The target is an NADPH-dependent FMN reductase-like domain-containing protein from Pseudomonadota.

Target sequence: MNITIILGSVRQPSLTRTLAHCLADCLLMRDASLNWVDLREQPLPIVDPDYHSHVEDNPSAAVRQFIKKIAAADGVILASPLYQGSYSGVLKNALDHLTYDAFLRKPIGLISHGSTVQKCAQPCEHLLPVVRTLYGYPLQCQVTSAKQDFASDDEGRTWKIISEEVRERCERLADEMCEFLNQKREIIG

Starting nanobody binder, numbered sequentially along the chain: QVQLQESGGGLVQAGGSLRLSCAASGRTDSIKSMGWFRQAPGKEREFVAAILLVDGYSYDADSVKGRFAISRDNAKNTVYLQMNSLKPEDTAVYYCAALNEMIINFSERDADYWGQGTQVTVSS

In silico complex, binder last:
């Protein structure tokens, strides 16, 4: 099964990236093939909606490649930090390039990070209507994390997850993703 | 337009160690993932390990987990496979692979470029 992970974080170090790596470990243990879209390293131009009906004519190779990655994915993970009370602008811009049915029949996993427990779930909450507008199936398990779920080295340069609850939620989300995709395979074929 | 050159293979006693290197040359800025496959005589080519060049996130096959470690040196456009606690069943030709995509746990068909291979022989 092919799962695309869209990482909507632009800072280094990124606790959202560390969280995405934890989920990736869980998916890899379940024999997933992971394709990454790192929006820090693979920036996309601002969306031009005139190309929504003819995406192949978009002059940006990066946009055409991104759209192909989504089309080829069996499932998608959206990973976002909490920026200005919501998910990141780079993630919204990436999703704005997609056609209205880009997530049709695809399970969508949502993960987020924010500095406080009180707000760290907001990116996942705000992404739900976006996923539904793209005809995606948002998985019930979401993984939200706060700074206290991580520990750093002396200089704050390397971070690791220390929360067993976050790890368990990553495993549950990976199980839901794989169960959805296995059930879909049995129905279709 | 990308060339991959493996080195570091050879003959080693069971329990020993080897370090394989794969140097990429040419249009290396397009490469996003690199990895290792191996093919024992009479068997299919099998995945060993891969690494994302952007951040060093890596994945090892179950058969080598804990014994092999993939690493990278982006300044040299080189990845390494440190092979410890070698067993006779690790005997194979080891091939370097590279992809223009950020894929982990990729298949033989996903690879865009291949090296010529380096022989590793583990004697009892």

All structures and outcomes here are model predictions, and none has been checked by experiment.

## I104->M

Can methionine stand in for the binder's I104? This CDR3 residue rests against target L28 and shares a backbone hydrogen bond with target L34.

The substitution is predicted to weaken binding greatly, and the starting design remains the reference. The mutant cannot be placed reliably on the target. Isoleucine's branched shape may steady the extended backbone in a way that flexible methionine does not.

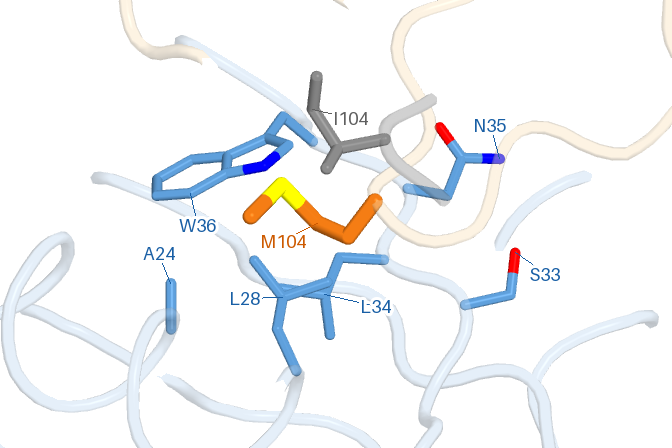
I104->M overlaid on the reference pose near target L28, L34 and W36, with the old side chain gray, the new one orange and target residues blue. Dashes in these pictures mark polar contacts in a single prediction; the text goes by what most predictions agree on, which may be fewer bonds.

## M102->I

What does M102->I do in CDR3? The methionine pairs its backbone with target W36 and lays its side chain against target W36, D38 and Q42.

The predicted effect is strongly negative. No trustworthy complex emerges, but one possibility is that branching next to the backbone crowds the pairing with W36.

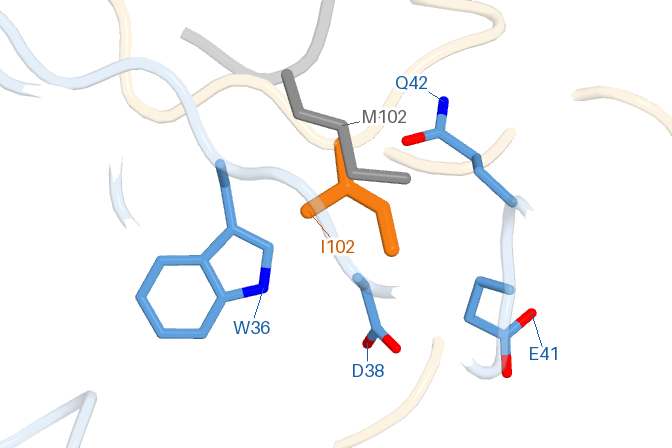
M102->I beside target W36, D38, E41 and Q42.

## L52->V

How does a shorter side chain fare at binder position 52? L52, in CDR2, leans on the ring of target W36.

The mutant is far inferior by the score, and its position on the target is uncertain. Valine is still hydrophobic but probably lacks the reach to meet the ring.

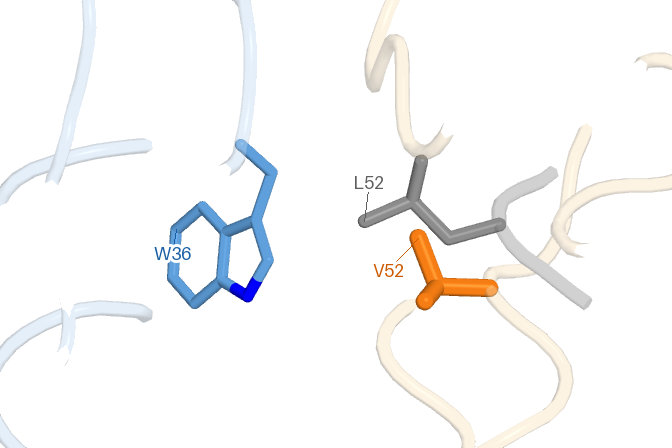
L52->V next to target W36.

## L52->D

What if the same leucine, the binder's CDR2 contact with target W36, becomes aspartate?

The modelled interface deteriorates sharply, leaving no dependable pose. A carboxylate is costly to remove from water, and an aromatic face would likely offer little in return.

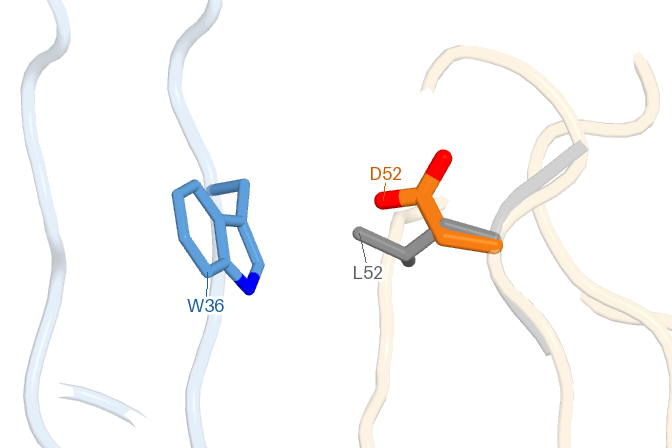
L52->D overlaid on the reference pose beside target W36.

## I103->R and I104->F

How do two larger CDR3 residues behave together? Binder I103 lies against target N35, while I104 touches target L28 and bonds to the backbone of L34.

The pair is predicted to impair binding severely. F104 keeps both interactions, but R103 only grazes target L34 and N35. Elsewhere, binder E101 loses its salt bridge to target K69, M102 leaves target D38, and N105 leaves target L28. The added bulk may shift the whole loop, though neither substitution can be blamed alone.

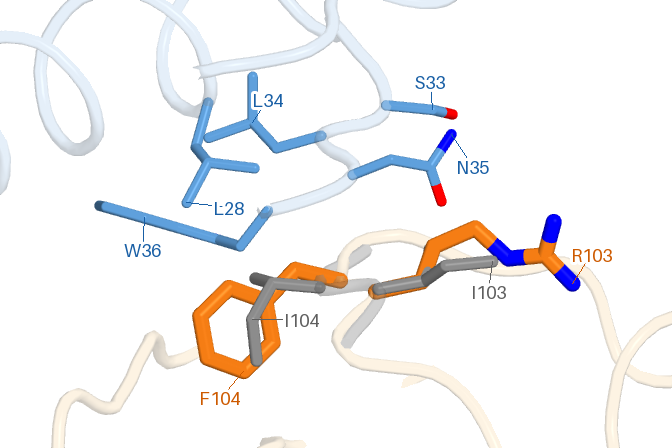
I103->R and I104->F near target L28 and the stretch from S33 to W36.

## E101->R and M102->Y

What follows from E101->R with M102->Y? Binder E101 forms a salt bridge with target K69, and M102 contacts target W36, D38 and Q42.

This mutant is much inferior by the score and has no reliable placement. Arginine would bring a positive charge toward a lysine, and tyrosine may be too bulky. Either could account for the result.

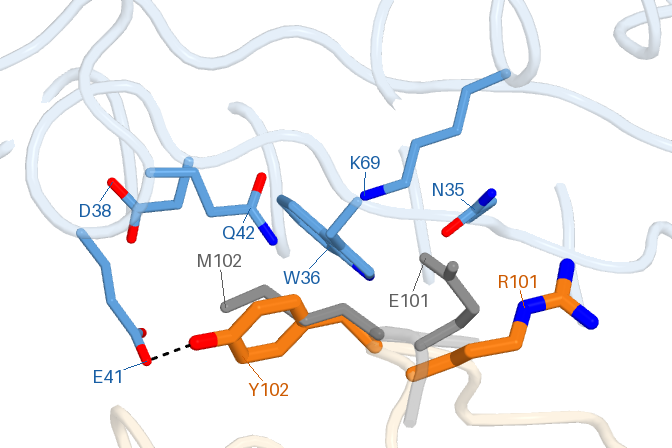
E101->R and M102->Y near target W36, D38, Q42 and K69.

## Y59->D and N105->E

How do two acids fare around target L28? Binder Y59 and N105 both touch it, and N105 also hydrogen bonds with target A32 and S33.

Binding is predicted to weaken markedly, and the complex is poorly defined. Charged groups plausibly make poor neighbors for a leucine, but the two effects cannot be separated.

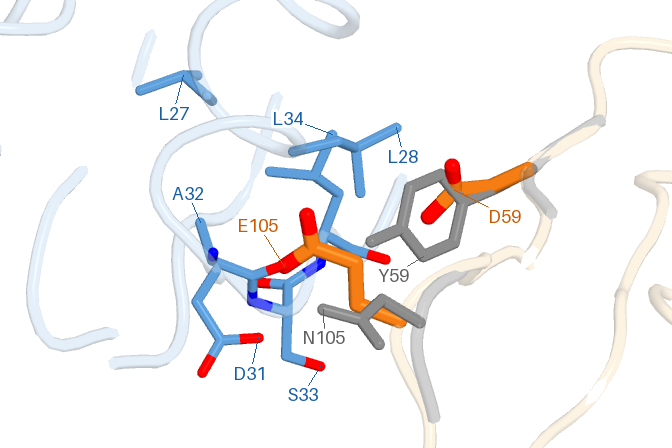
Y59->D and N105->E overlaid on the reference pose near target L28, D31, A32 and S33.

## D55->E and Y59->N

What happens when CDR2 takes D55->E and Y59->N? Binder D55 makes a salt bridge with target R17 and a hydrogen bond with H21, while Y59 covers target L28.

The predicted effect is heavily negative, with no convincing pose. Glutamate keeps the charge but may overshoot its partners, and asparagine gives up the aromatic surface. Which matters more is unresolved.

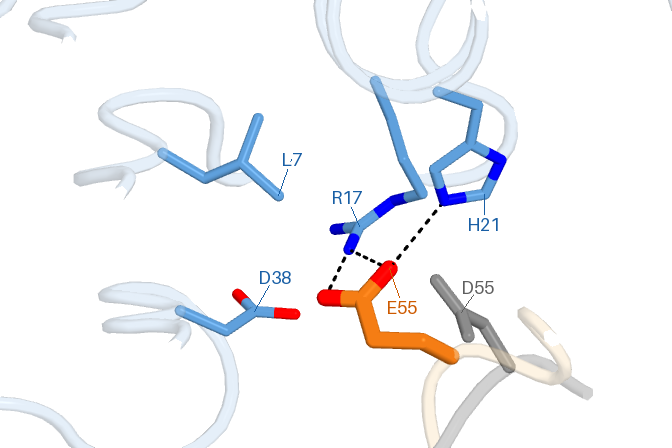
D55->E near target R17, H21 and D38.

## Y59->W

What does tryptophan do in place of binder Y59, whose ring sits against target L28?

The substitution is predicted to strengthen binding, and this mutant becomes the reference. W59 retains L28 and also reaches target M29, although binder N105 loses its backbone hydrogen bond to target S33. The broader ring probably covers more of this hydrophobic patch at the end of a helix.

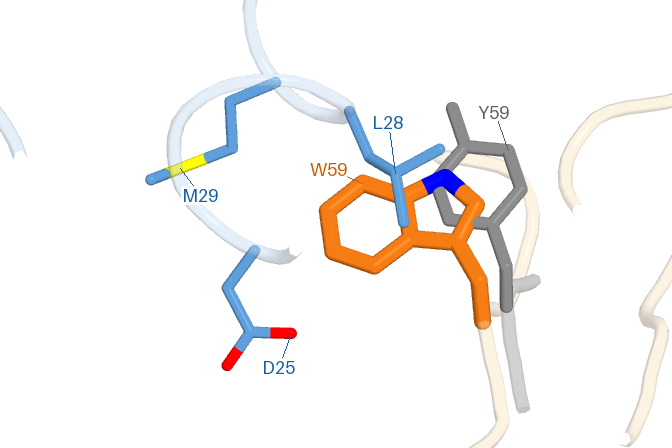
Y59->W beside target D25, L28 and M29.

## I103->V

Does trimming binder I103 to valine matter? In the current reference, it only brushes target S33, L34 and N35.

The mutant is inferior by the score and is set aside. V103 makes the same faint contacts, so they do not explain the difference.

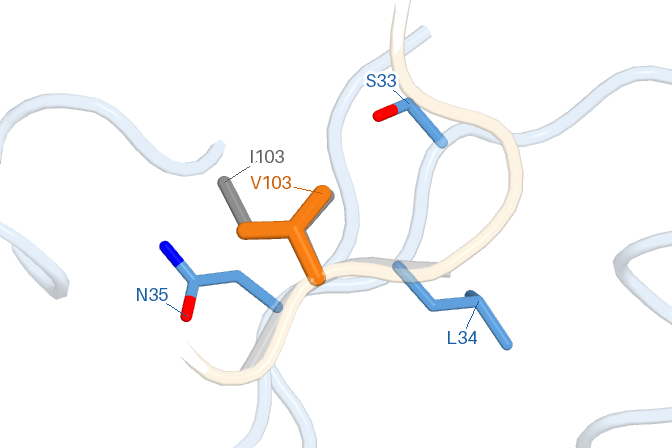
I103->V alongside target S33, L34 and N35.

## E101->D and M102->S

What comes of shortening two neighbors in CDR3? Binder E101 now only skims target N35 and K69. M102 pairs with the backbone of target W36 and touches W36, D38, E41 and Q42.

The modelled interface improves, and both substitutions join W59 in the new reference. D101 forms a salt bridge with K69. S102 keeps the backbone bond and contact with W36 but gives up the other neighbors. Binder V54 gains contact with target D38, and N105 gains a hydrogen bond to target D31. The shorter pair may let the loops settle more snugly, though the credit cannot be divided.

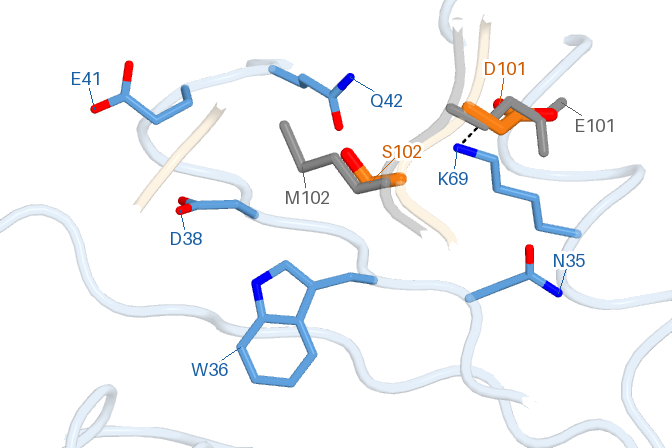
E101->D and M102->S near target W36, D38, E41, Q42 and K69.

## L53->S and N105->Y

How does the binder respond to L53->S with N105->Y? L53 has no lasting target contact, whereas N105 touches target L28 and hydrogen bonds to D31 and the backbone of A32.

The predicted effect is strongly negative, and no pose can be trusted. Tyrosine probably cannot reproduce the compact amide's bonds, although losing L53 could also disturb the shape of CDR2.

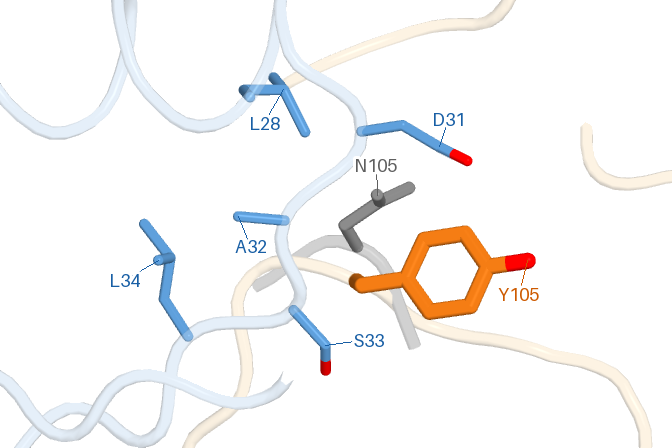
N105->Y overlaid on the reference pose near target L28, D31 and A32.

## L52->I

Is leucine's isomer equivalent at binder position 52, where L52 meets target W36?

L52->I is predicted to impair binding. I52 has no persistent target contact. Binder D55 gains a hydrogen bond to W36 but no longer nestles against target R17, and V54 loses target D38. Taken with valine and aspartate, this suggests that the site needs leucine's particular nonpolar shape, with the branch farther from the backbone.

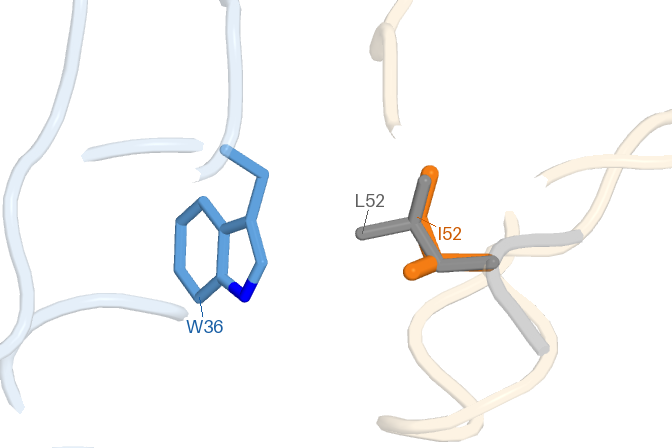
L52->I next to target W36.

## I103->L

What about the opposite isomer swap, I103->L? The binder's isoleucine makes only glancing contact with target S33, L34 and N35.

The mutant is far inferior by the score, despite added contacts. L103 rests on N35, binder W59 picks up target D25 and regains M29, and N105 recovers its bond to S33. However, binder I104 loses its packing against target L34 and W36. Position 103 may matter mainly for how it orients that neighbor.

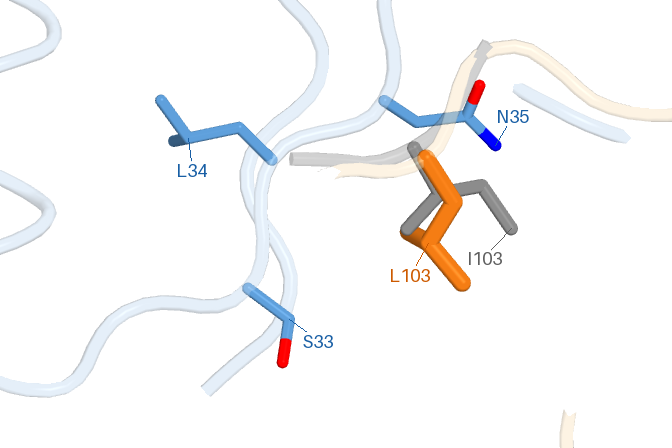
I103->L alongside target S33, L34 and N35.

## S102->K

How does lysine fare in place of binder S102, which touches target W36 and pairs with its backbone?

The modelled interface deteriorates greatly, and the placement becomes unreliable. Target D38 and E41 are nearby, yet their opposite charge is evidently not enough. A long, charged side chain may disrupt the arrangement around W36.

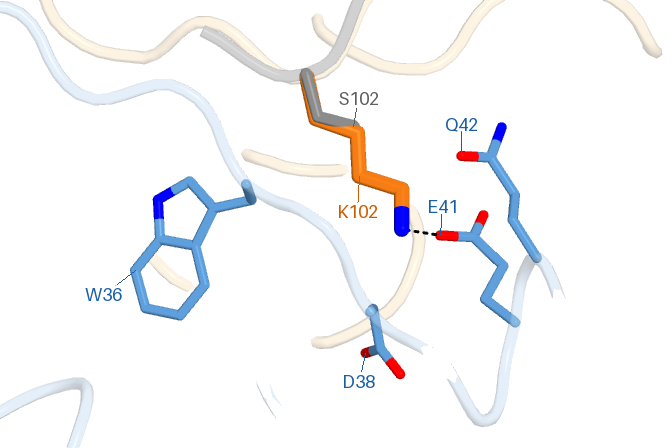
S102->K beside target W36, D38, E41 and Q42.

## N105->I

Can a hydrophobic residue serve at binder position 105? N105 lies against target L28 and hydrogen bonds to D31 and the backbone of A32.

N105->I is predicted to weaken binding substantially, with no credible pose. Isoleucine might suit L28, but its side chain cannot form hydrogen bonds. Alongside the glutamate and tyrosine mutants, this points to a need for a small, neutral, polar group.

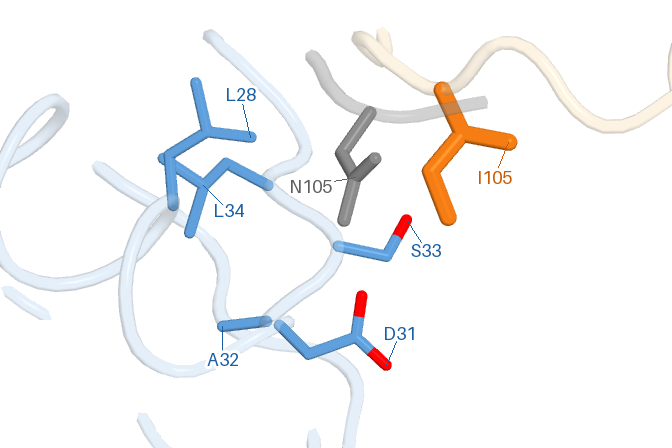
N105->I overlaid on the reference pose near target L28, D31 and A32.

## Y57->H and I103->P

What do Y57->H and I103->P do together? Binder Y57 lies along target H21, A24 and D25 and hydrogen bonds to D25, including its backbone. I103 lightly touches target S33 to N35.

The mutant is greatly inferior by the score and cannot be positioned with confidence. Histidine lacks tyrosine's reach, and proline could distort the CDR3 stretch that pairs with the target strand. Either may be responsible.

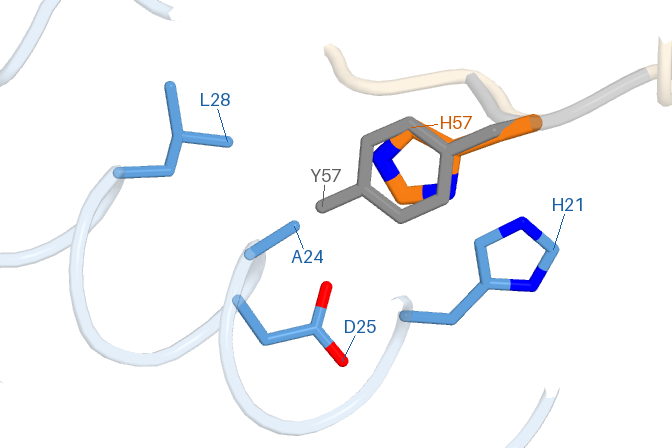
Y57->H overlaid on the reference pose near target H21, A24, D25 and L28.

## Y57->Q and S102->N

How do two amides fare, through Y57->Q and S102->N? Binder Y57 spans target H21, A24 and D25, bonding to D25, while S102 pairs with target W36.

The pair is predicted to impair binding severely, and no reliable complex forms in the model. Glutamine offers no ring to lay along the helix, and asparagine may fit poorly beside W36. Their separate effects are unknown.

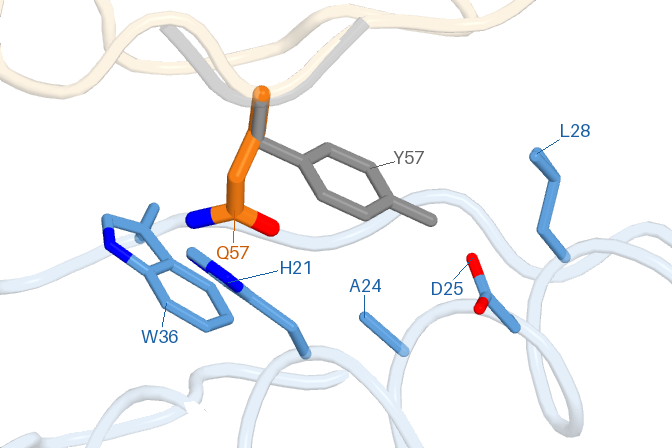
Y57->Q near target H21, A24, D25, L28 and W36.

## What the target wants

The best design carries Y59->W, E101->D and M102->S. It is far superior to the start by the score, and its interface is confidently predicted.

Final binder sequence: QVQLQESGGGLVQAGGSLRLSCAASGRTDSIKSMGWFRQAPGKEREFVAAILLVDGYSWDADSVKGRFAISRDNAKNTVYLQMNSLKPEDTAVYYCAALNDSIINFSERDADYWGQGTQVTVSS

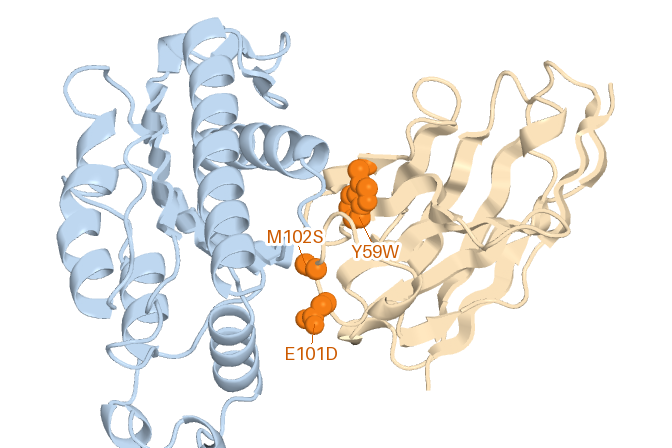
The whole final complex, with the target pale blue, the binder pale orange and the side chains that differ from the start as orange spheres.

The predictions favor a CDR3 that runs along the target's strand, with binder positions 102 and 104 bonding to the backbones of target W36 and L34. They favor isoleucine at 103 and 104, and asparagine at 105 for hydrogen bonds to target D31 and A32. Aspartate at 101, facing target K69, and serine at 102 are favored as a pair.

In CDR2, the predictions favor leucine at 52 against target W36 and a large aromatic, tryptophan, at 59 over target L28. Binder V54 rests on target D38 and E41. D55 engages target R17 and H21, despite lying near the like-charged D38, and Y57 lies along the helix and bonds to target D25. Keeping D55 and Y57 looks prudent, although they are only ever replaced alongside another substitution.

The models disfavor shortening, rebranching or charging position 52, isoleucine or lysine at 102, and a hydrophobic replacement at 105. Even conservative swaps at 103 and 104 are predicted to weaken binding, so exact side-chain shape appears to matter as much as chemical class.